The site on this archaeal DUF424 domain-containing protein posed a problem of mixed chemistry: aliphatic and aromatic side chains lay among lysines, arginines and aspartates, so a binder had to cover nonpolar surface without stranding nearby charges. Variants of a nanobody were each compared with the baseline, the best design up to that point. Nothing was measured; all structures and effects on binding were computed predictions.

Target sequence: MSLIAKVHKKDNHTIVAVCDKALFGKLLEENDKRLDLRGDFFNGDERLVSEVGDLIRNADGVNLVGSEAVKLGVEEGVIVDDNIRKIADVPYAQAVLLHD

Starting nanobody: EVKLVESGGGLVQPGGSLRLSCAASGGFFSLSDMGWYRQTPGKQRDLVADITPDGDTNYGDSVKGRFTISRDNTKNTVYLQMNSLKPEDTAVYYCARGLFYRVTGSAEEYAYWGQGTQVTVSS

Predicted complex (target, then binder):
């Protein structure tokens, strides 16, 4: 299984944006809410799940979209169930990660 | 630390114009969704406009065609140009900032809020 992951680095901080490959390039809409996966924020590289796991564990923050991305986030301990929301039946989550 | 400071509010006559500014501090401005919301006493905050890092905009129905949101990522600032102001536009206007680019259109999705600036439209 593979995911699309984009690493954003600024000022010694790392944000990792991850979406399921099947969702890449879509616009998700529900009522007034919109999540646009066509933009640069999610326009990363296809990577193996194990590689993405390493990326999100070492990030300062994560934004995860899709069942597979969110499942990985939970498995790696970077998000918890309370972080998970849905749009158009697609789960998403984001978190700022603790670091010293 | 993320801080948002609104400015540009005030008293204006019906039909007038105002331009609100929101100066943001803290990293990742260029990766954050930004928005303007407004609130009258006893009511929830209503979407006025929001804008993604890529420049895509969304507006509340009551302000479409009259208000324009824009952003300047080099100045970490978001703007709201308000034209053809009406008495029902009277409210406290809040700048809002997301953590990272994701879901827009709903106040619950924004993590950081400014203190607000009062806009009063009255003859």
């Amino acid at each position: 299984m593979s995911l699309i992951a984009k690493v954003h680095k600024k000022d010694n901080h790392t944000i990792v944006a991850v979406c399921d490959k099947a969702l890449f390039g879509k616009l998700l809409e529900e009522n007034d809410k919109r999540l646009d996966l066509r933009g640069d924020f999610f326009n990363g590289d296809e990577r193996l799940v194990s590689e993405v796991g390493d990326l999100i564990r070492n990030a300062d923050g994560v934004n995860l979209v899709g069942s597979e991305a969110v499942k990985l986030g939970v498995e790696e301990g970077v998000i918890v169930d309370d972080n998970i929301r849905k749009i158009a039946d697609v789960p998403y989550a984001q978190a700022v990660l603790l670091h010293d | 630390e993320v801080k948002l400071v609104e400015s540009g509010g005030g008293l204006v006559q019906p039909g007038g114009s105002l331009r609100l500014s929101c100066a943001a501090s803290g990293g990742f401005f260029s990766l954050s969704d930004m928005g303007w919301y407004r609130q009258t006493p006893g009511k929830q905050r209503d979407l006025v406009a929001d804008i993604t890092p890529d420049g895509d905009t969304n507006y509340g129905d009551s302000v479409k065609g009259r208000f324009t949101i824009s952003r300047d990522n080099t100045k970490n600032t978001v703007y709201l140009q308000m034209n053809s102001l009406k008495p029902e536009d009277t409210a406290v206007y809040y700048c809002a900032r997301g953590l990272f680019y994701r879901v827009t259109g709903s106040a619950e999705e924004y993590a950081y809020w400014g203190q607000g600036t009062q806009v009063t439209v009255s003859s």

Numbering ran sequentially along each chain, not by an antibody scheme. Initially, the nanobody's CDR1 residues Phe28 and Leu31 lay against target Ile15, CDR2 approached target Asp36 and Asp40, and CDR3 supplied most contacts, reaching from target Val96 to Lys33.

Variant 1, Phe100→Val + Tyr101→Arg + Glu109→Asp, was predicted to be damaging. These CDR3 changes left no reliable model of the complex. Both rings had rested on target Phe41, and Glu109 had paired with target Lys33 and Arg85. Lost aromatic packing was a plausible cause, although the three effects could not be separated.

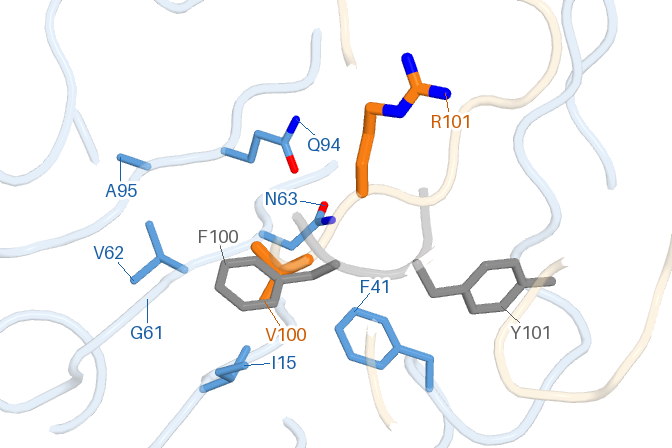
Phe100→Val + Tyr101→Arg near target Ile15, Phe41 and Asn63, with old side chains gray, new ones orange and target residues blue. Each close-up shows one of several predicted models, with close polar atoms joined by dashes; the text goes by what most predictions agree on, which may be fewer bonds.

Variant 2, Tyr101→Phe + Val103→Asp, was predicted to bind more weakly, and its placement was uncertain. Tyr101 had hydrogen-bonded to the backbone of target Asp36, while Val103 had lain against target Lys33, Leu35 and Tyr92. Removing the hydroxyl, or burying a carboxylate in largely nonpolar surroundings, may have been responsible.

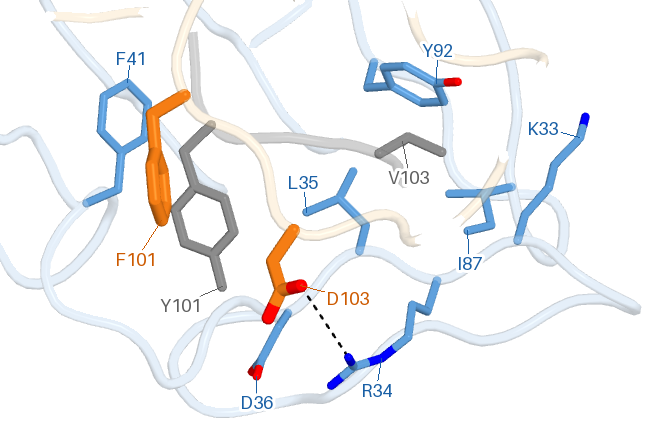
Tyr101→Phe + Val103→Asp beside target Leu35, Asp36, Phe41 and Tyr92.

Variant 3, Leu31→Phe + Arg102→Asn, was predicted to be advantageous and became the baseline. Phe31 kept the leucine's contacts with target His8, Ile15 and Phe41 and also reached Lys10. Asn102 only grazed the target, but replaced a positive charge near target Arg85, and binder Glu108 gained a salt bridge to target Lys33. Broader packing and reduced repulsion could both have contributed.

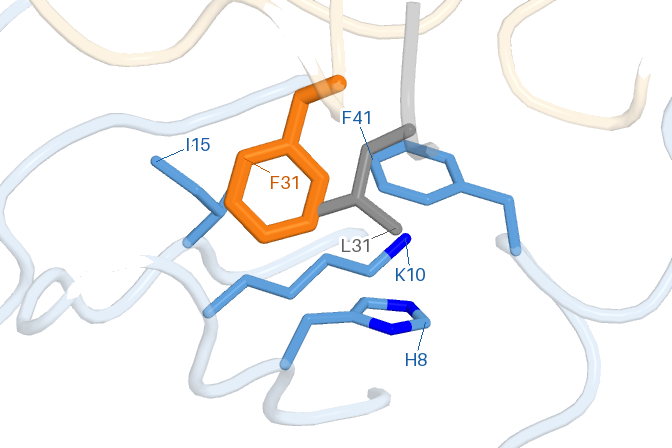
Leu31→Phe among target His8, Lys10, Ile15 and Phe41.

Variant 4, Ser30→Ile + Glu109→Asp, was predicted to bind more tightly, and both changes were carried forward. In CDR1, Ile30 touched target Lys10 as serine had, offering more hydrocarbon surface. The shorter Asp109 paired with target Arg85 instead of Lys33 and leaned on target Tyr92 while preserving its hydrogen bond there. Either change might have improved the fit.

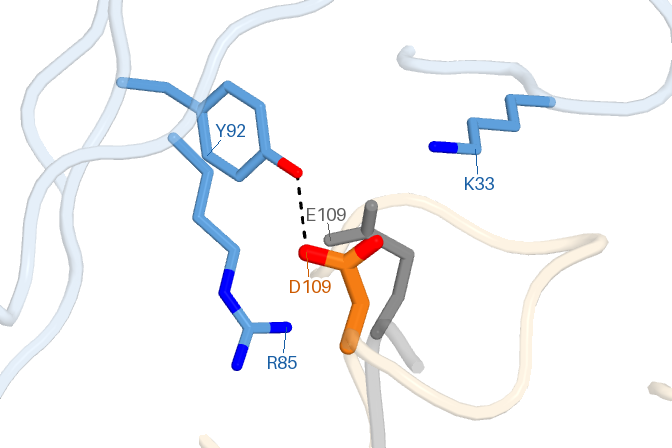
Glu109→Asp with target Lys33, Arg85 and Tyr92.

Variant 5, Phe31→Ile + Asn102→Gln + Val103→Gln, was predicted to be severely damaging. Ile31 no longer reached target His8. Gln103 made a backbone hydrogen bond to target Arg34 but gave up the valine's packing against Lys33, Leu35, Ile87 and Tyr92. A new hydrogen bond from Gln102 to target Gln94 apparently could not repay these losses.

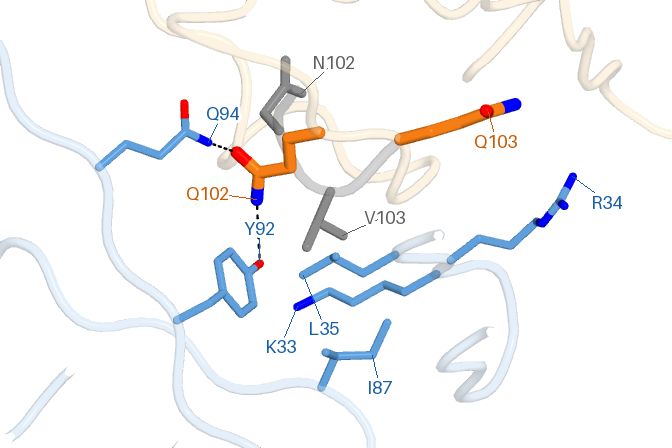
Asn102→Gln + Val103→Gln near target Arg34, Leu35, Tyr92 and Gln94.

Variant 6, Asp33→Asn + Pro53→Val + Tyr101→Phe, was predicted to bind much more tightly and replaced the baseline. In CDR2, Val53 met target Phe41, whereas proline had made no lasting contact. Phe101 retained its backbone hydrogen bonds to target Asn63 and Gln94 and extended its packing from Phe41 to Leu35 and Phe42. Binder Asp54 gained a hydrogen bond to the backbone of target Asp40, while binder Phe31 left target Phe41. Fuller nonpolar burial probably helped, although an indirect effect of binder Asn33, which like the aspartate had no stable target contact, remained possible.

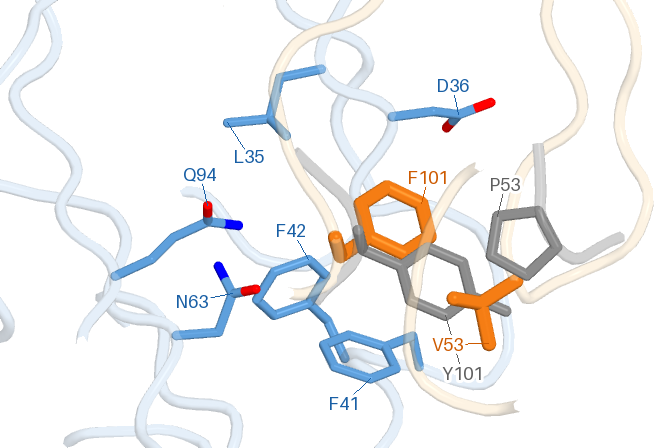
Pro53→Val + Tyr101→Phe around target Leu35, Phe41 and Phe42.

For variant 7, Phe100→Val + Val103→Ala + Thr104→Arg, much weaker binding was predicted. Val100 gained target Phe41 but lost Gly61 and Val96, and Ala103 fell short of target Ile87. Arg104 kept the backbone pairing with target Arg34 while bringing like charges together. Reduced packing, repulsion and accompanying losses in CDR2 could all have mattered.

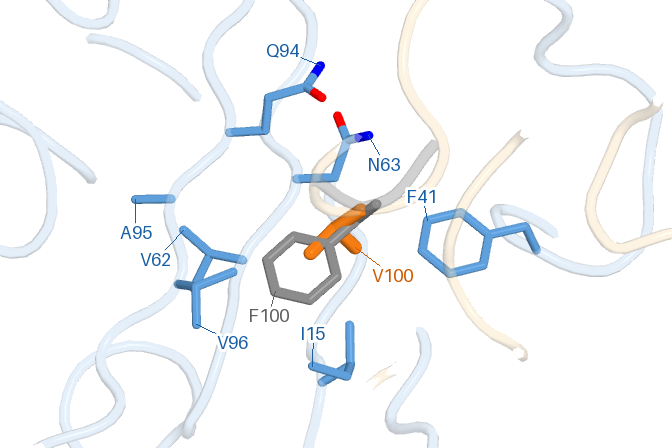
Phe100→Val beside target Ile15, Phe41 and Val96.

Variant 8, Phe100→Ser + Asp109→Ala, was predicted to be highly damaging, and no dependable binding geometry emerged. Serine presumably could not replace the ring against target Ile15, Gly61 and Val96, while alanine lacked the carboxylate that had engaged target Lys33, Arg85 and Tyr92.

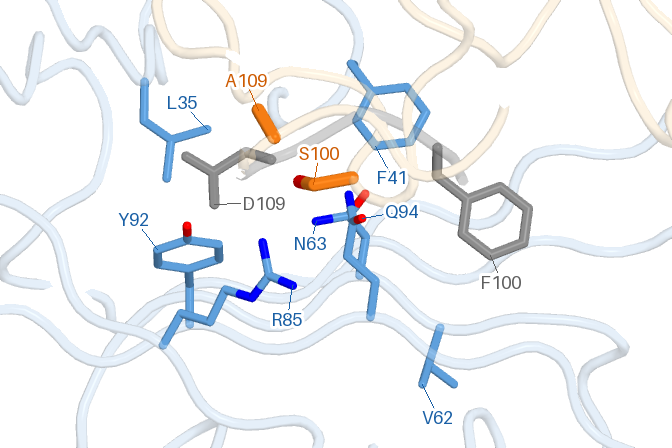
Phe100→Ser + Asp109→Ala laid onto the baseline pose, with target Phe41, Asn63, Arg85 and Tyr92.

Variant 9, Val53→Glu + Val103→Asp, was predicted to bind far more weakly. It could not be positioned with confidence, but both valines had covered nonpolar surface, one at target Phe41 and the other around Leu35 and Ile87. Carboxylates there would probably have paid heavily for shedding water.

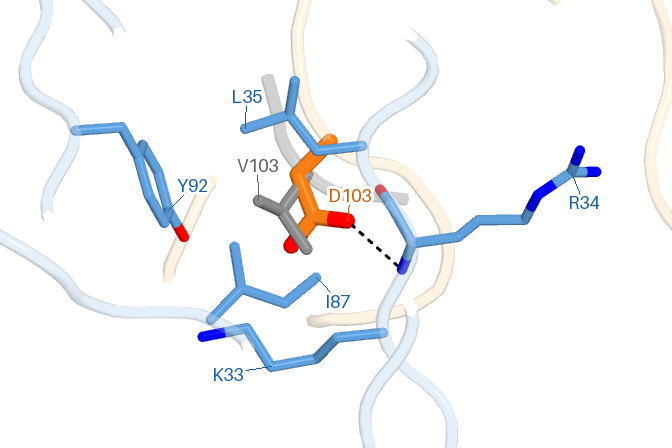
Val103→Asp among target Lys33, Leu35, Ile87 and Tyr92.

Variant 10, Phe100→His + Val103→Ile, was predicted to be strongly damaging. His100 hydrogen-bonded to the backbone of target Val62 and Ala95 but lost Val96. Ile103, despite its extra carbon, retained only target Leu35 and Tyr92, and binder Phe101 withdrew from target Leu35 and Phe42. This suggested that the loop's fit depended on precise side-chain shape.

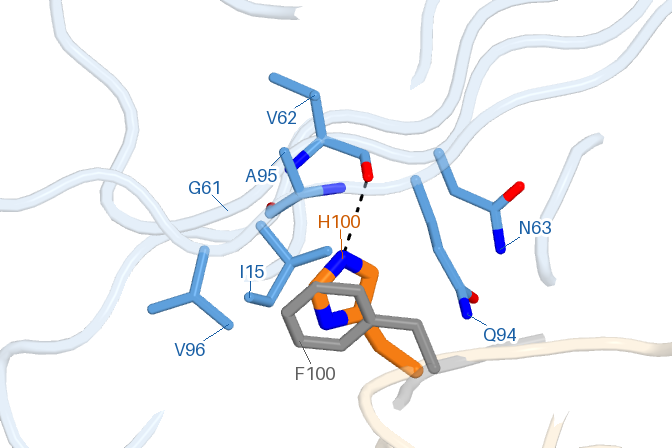
Phe100→His near target Ile15, Val62, Ala95 and Val96.

With Phe100→Trp + Gly105→Tyr, variant 11 was predicted to bind much more weakly, leaving its contacts unresolved. Tryptophan may have overfilled the space by target Ile15 and Val96. Alternatively, replacing Gly105, which had merely brushed target Asp32, may have restricted the CDR3 backbone.

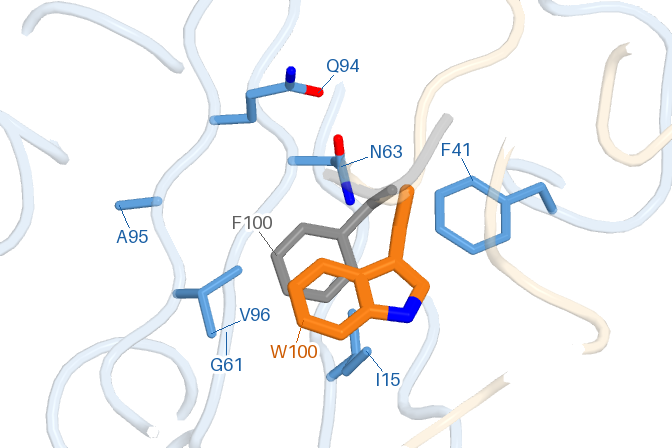
Phe100→Trp with target Ile15, Gly61 and Val96.

Variant 12, Asn58→Glu + Val103→Glu, was predicted to be very damaging. Binder position 58, in CDR2, remained at the fringe near target Arg34. Glu103 touched and hydrogen-bonded to target Tyr92 but abandoned Lys33, Leu35 and Ile87, making lost nonpolar contact the likelier explanation.

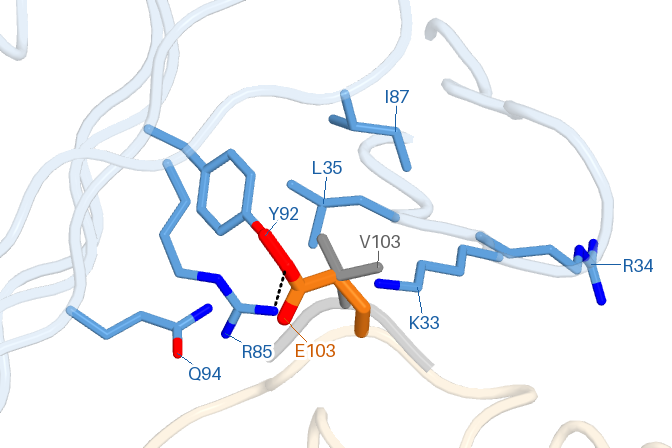
Val103→Glu beside target Lys33, Leu35, Ile87 and Tyr92.

Variant 13, Asp56→His + Phe101→Leu, was predicted to bind far more weakly. In CDR2, His56 turned a like-charge encounter with target Asp36 into a hydrogen bond. Leu101, however, lay against target Tyr92 and Gln94 instead of Leu35, Phe41 and Phe42, and lost the backbone bond to Asn63. Vacating that patch seemingly outweighed any electrostatic relief.

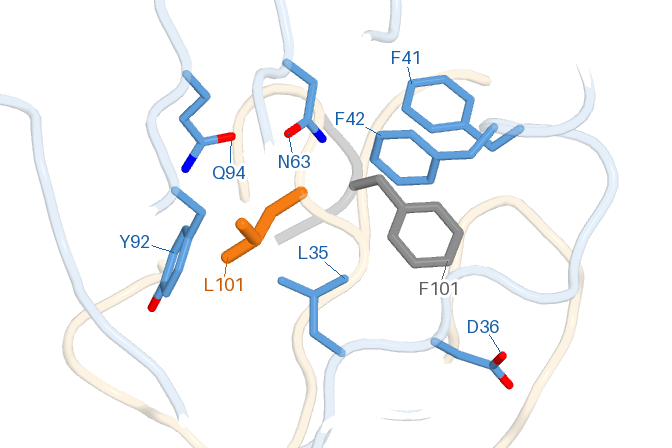
Phe101→Leu among target Leu35, Phe41, Phe42, Tyr92 and Gln94.

Variant 14, Asp54→Gly + Phe100→Val, was predicted to be severely damaging. Glycine forfeited the aspartate's hydrogen bonds to the backbone of target Asp40 and Phe41, and neighboring Val53 lost its contact. Val100 again traded target Gly61 and Val96 for Phe41. Both loops were disturbed, so neither change could be blamed alone.

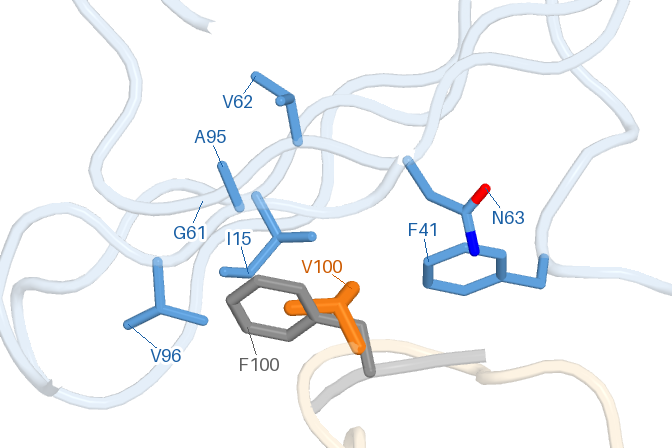
Phe100→Val near target Ile15, Phe41, Gly61 and Val96.

For variant 15, Phe28→Asn + Phe101→Ser, the prediction was much weaker binding. Phe28 had covered target His13, Ile15 and Asp60, and Phe101 the patch around target Phe41. Their small polar replacements made only glancing contact, probably leaving both surfaces exposed.

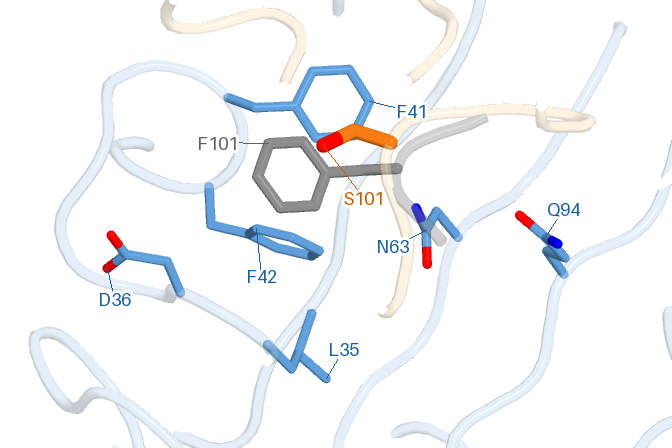
Phe101→Ser with target Leu35, Phe41, Phe42 and Asn63.

Variant 16, Phe100→Gly + Phe101→Pro + Thr104→Arg, was predicted to be highly damaging. Pro101 still met target Phe41 and Phe42, but Gly100 scarcely reached the target and Arg104 lost the backbone pairing with target Arg34. The nanobody shifted and its CDR1 contacts rearranged, consistent with a loosened CDR3 anchor.

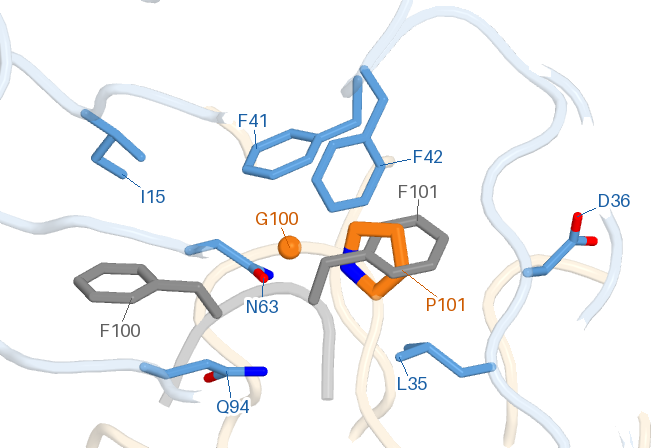
Phe100→Gly + Phe101→Pro near target Ile15, Phe41 and Phe42.

Variant 17, Phe28→Tyr + Phe101→Lys, was predicted to bind more weakly. Tyr28 kept target His13 and Ile15 but lost Asp60. Lys101 lay along target Phe41 and Phe42 and hydrogen-bonded to the Asp36 backbone, while losing Leu35 and the bond to Gln94. Its hydrocarbon stem may have partly substituted for the ring.

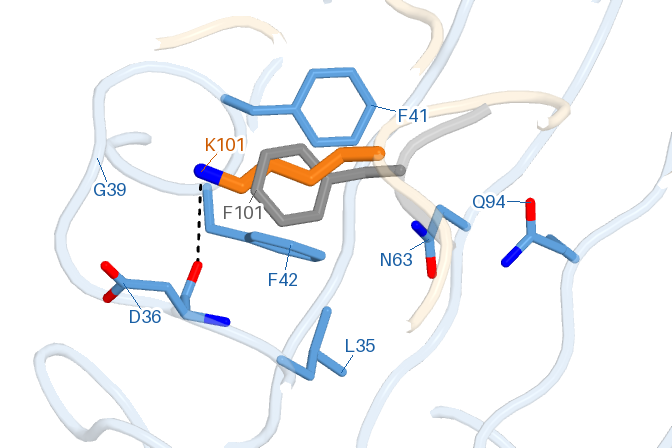
Phe101→Lys beside target Leu35, Asp36, Phe41 and Phe42.

The best design overall was variant 6, predicted to bind much more tightly than the starting nanobody. It carried Ser30→Ile + Leu31→Phe + Asp33→Asn + Pro53→Val + Tyr101→Phe + Arg102→Asn + Glu109→Asp, and its interface was modelled with confidence.

Final nanobody: EVKLVESGGGLVQPGGSLRLSCAASGGFFIFSNMGWYRQTPGKQRDLVADITVDGDTNYGDSVKGRFTISRDNTKNTVYLQMNSLKPEDTAVYYCARGLFFNVTGSAEDYAYWGQGTQVTVSS

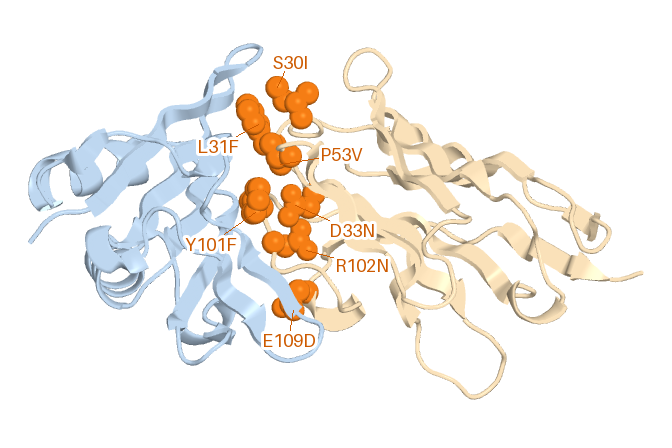
The final complex, with the target pale blue, the nanobody pale orange and side chains differing from the start as orange spheres.

The predictions favored a closely fitted nonpolar core in CDR3: Phe100 against target Ile15, Gly61 and Val96; Phe101 against target Leu35, Phe41 and Phe42; and compact Val103 among target Lys33, Leu35, Ile87 and Tyr92. Around it, they favored rings at binder positions 28 and 31, aliphatic residues at 30 and 53, and a neutral residue at 102. Polar support came from Asp54 bonding to the target backbone, the Thr104 backbone pairing with target Arg34, and Asp109 facing target Lys33 and Arg85.

Because changes always came in combination, individual preferences remained inferences. Within that limit, the predictions argued against smaller, larger or polar replacements for binder Phe100, nonaromatic residues at 101, and charge, polarity or altered size at 103. New hydrogen bonds did not rescue variants that surrendered this core packing.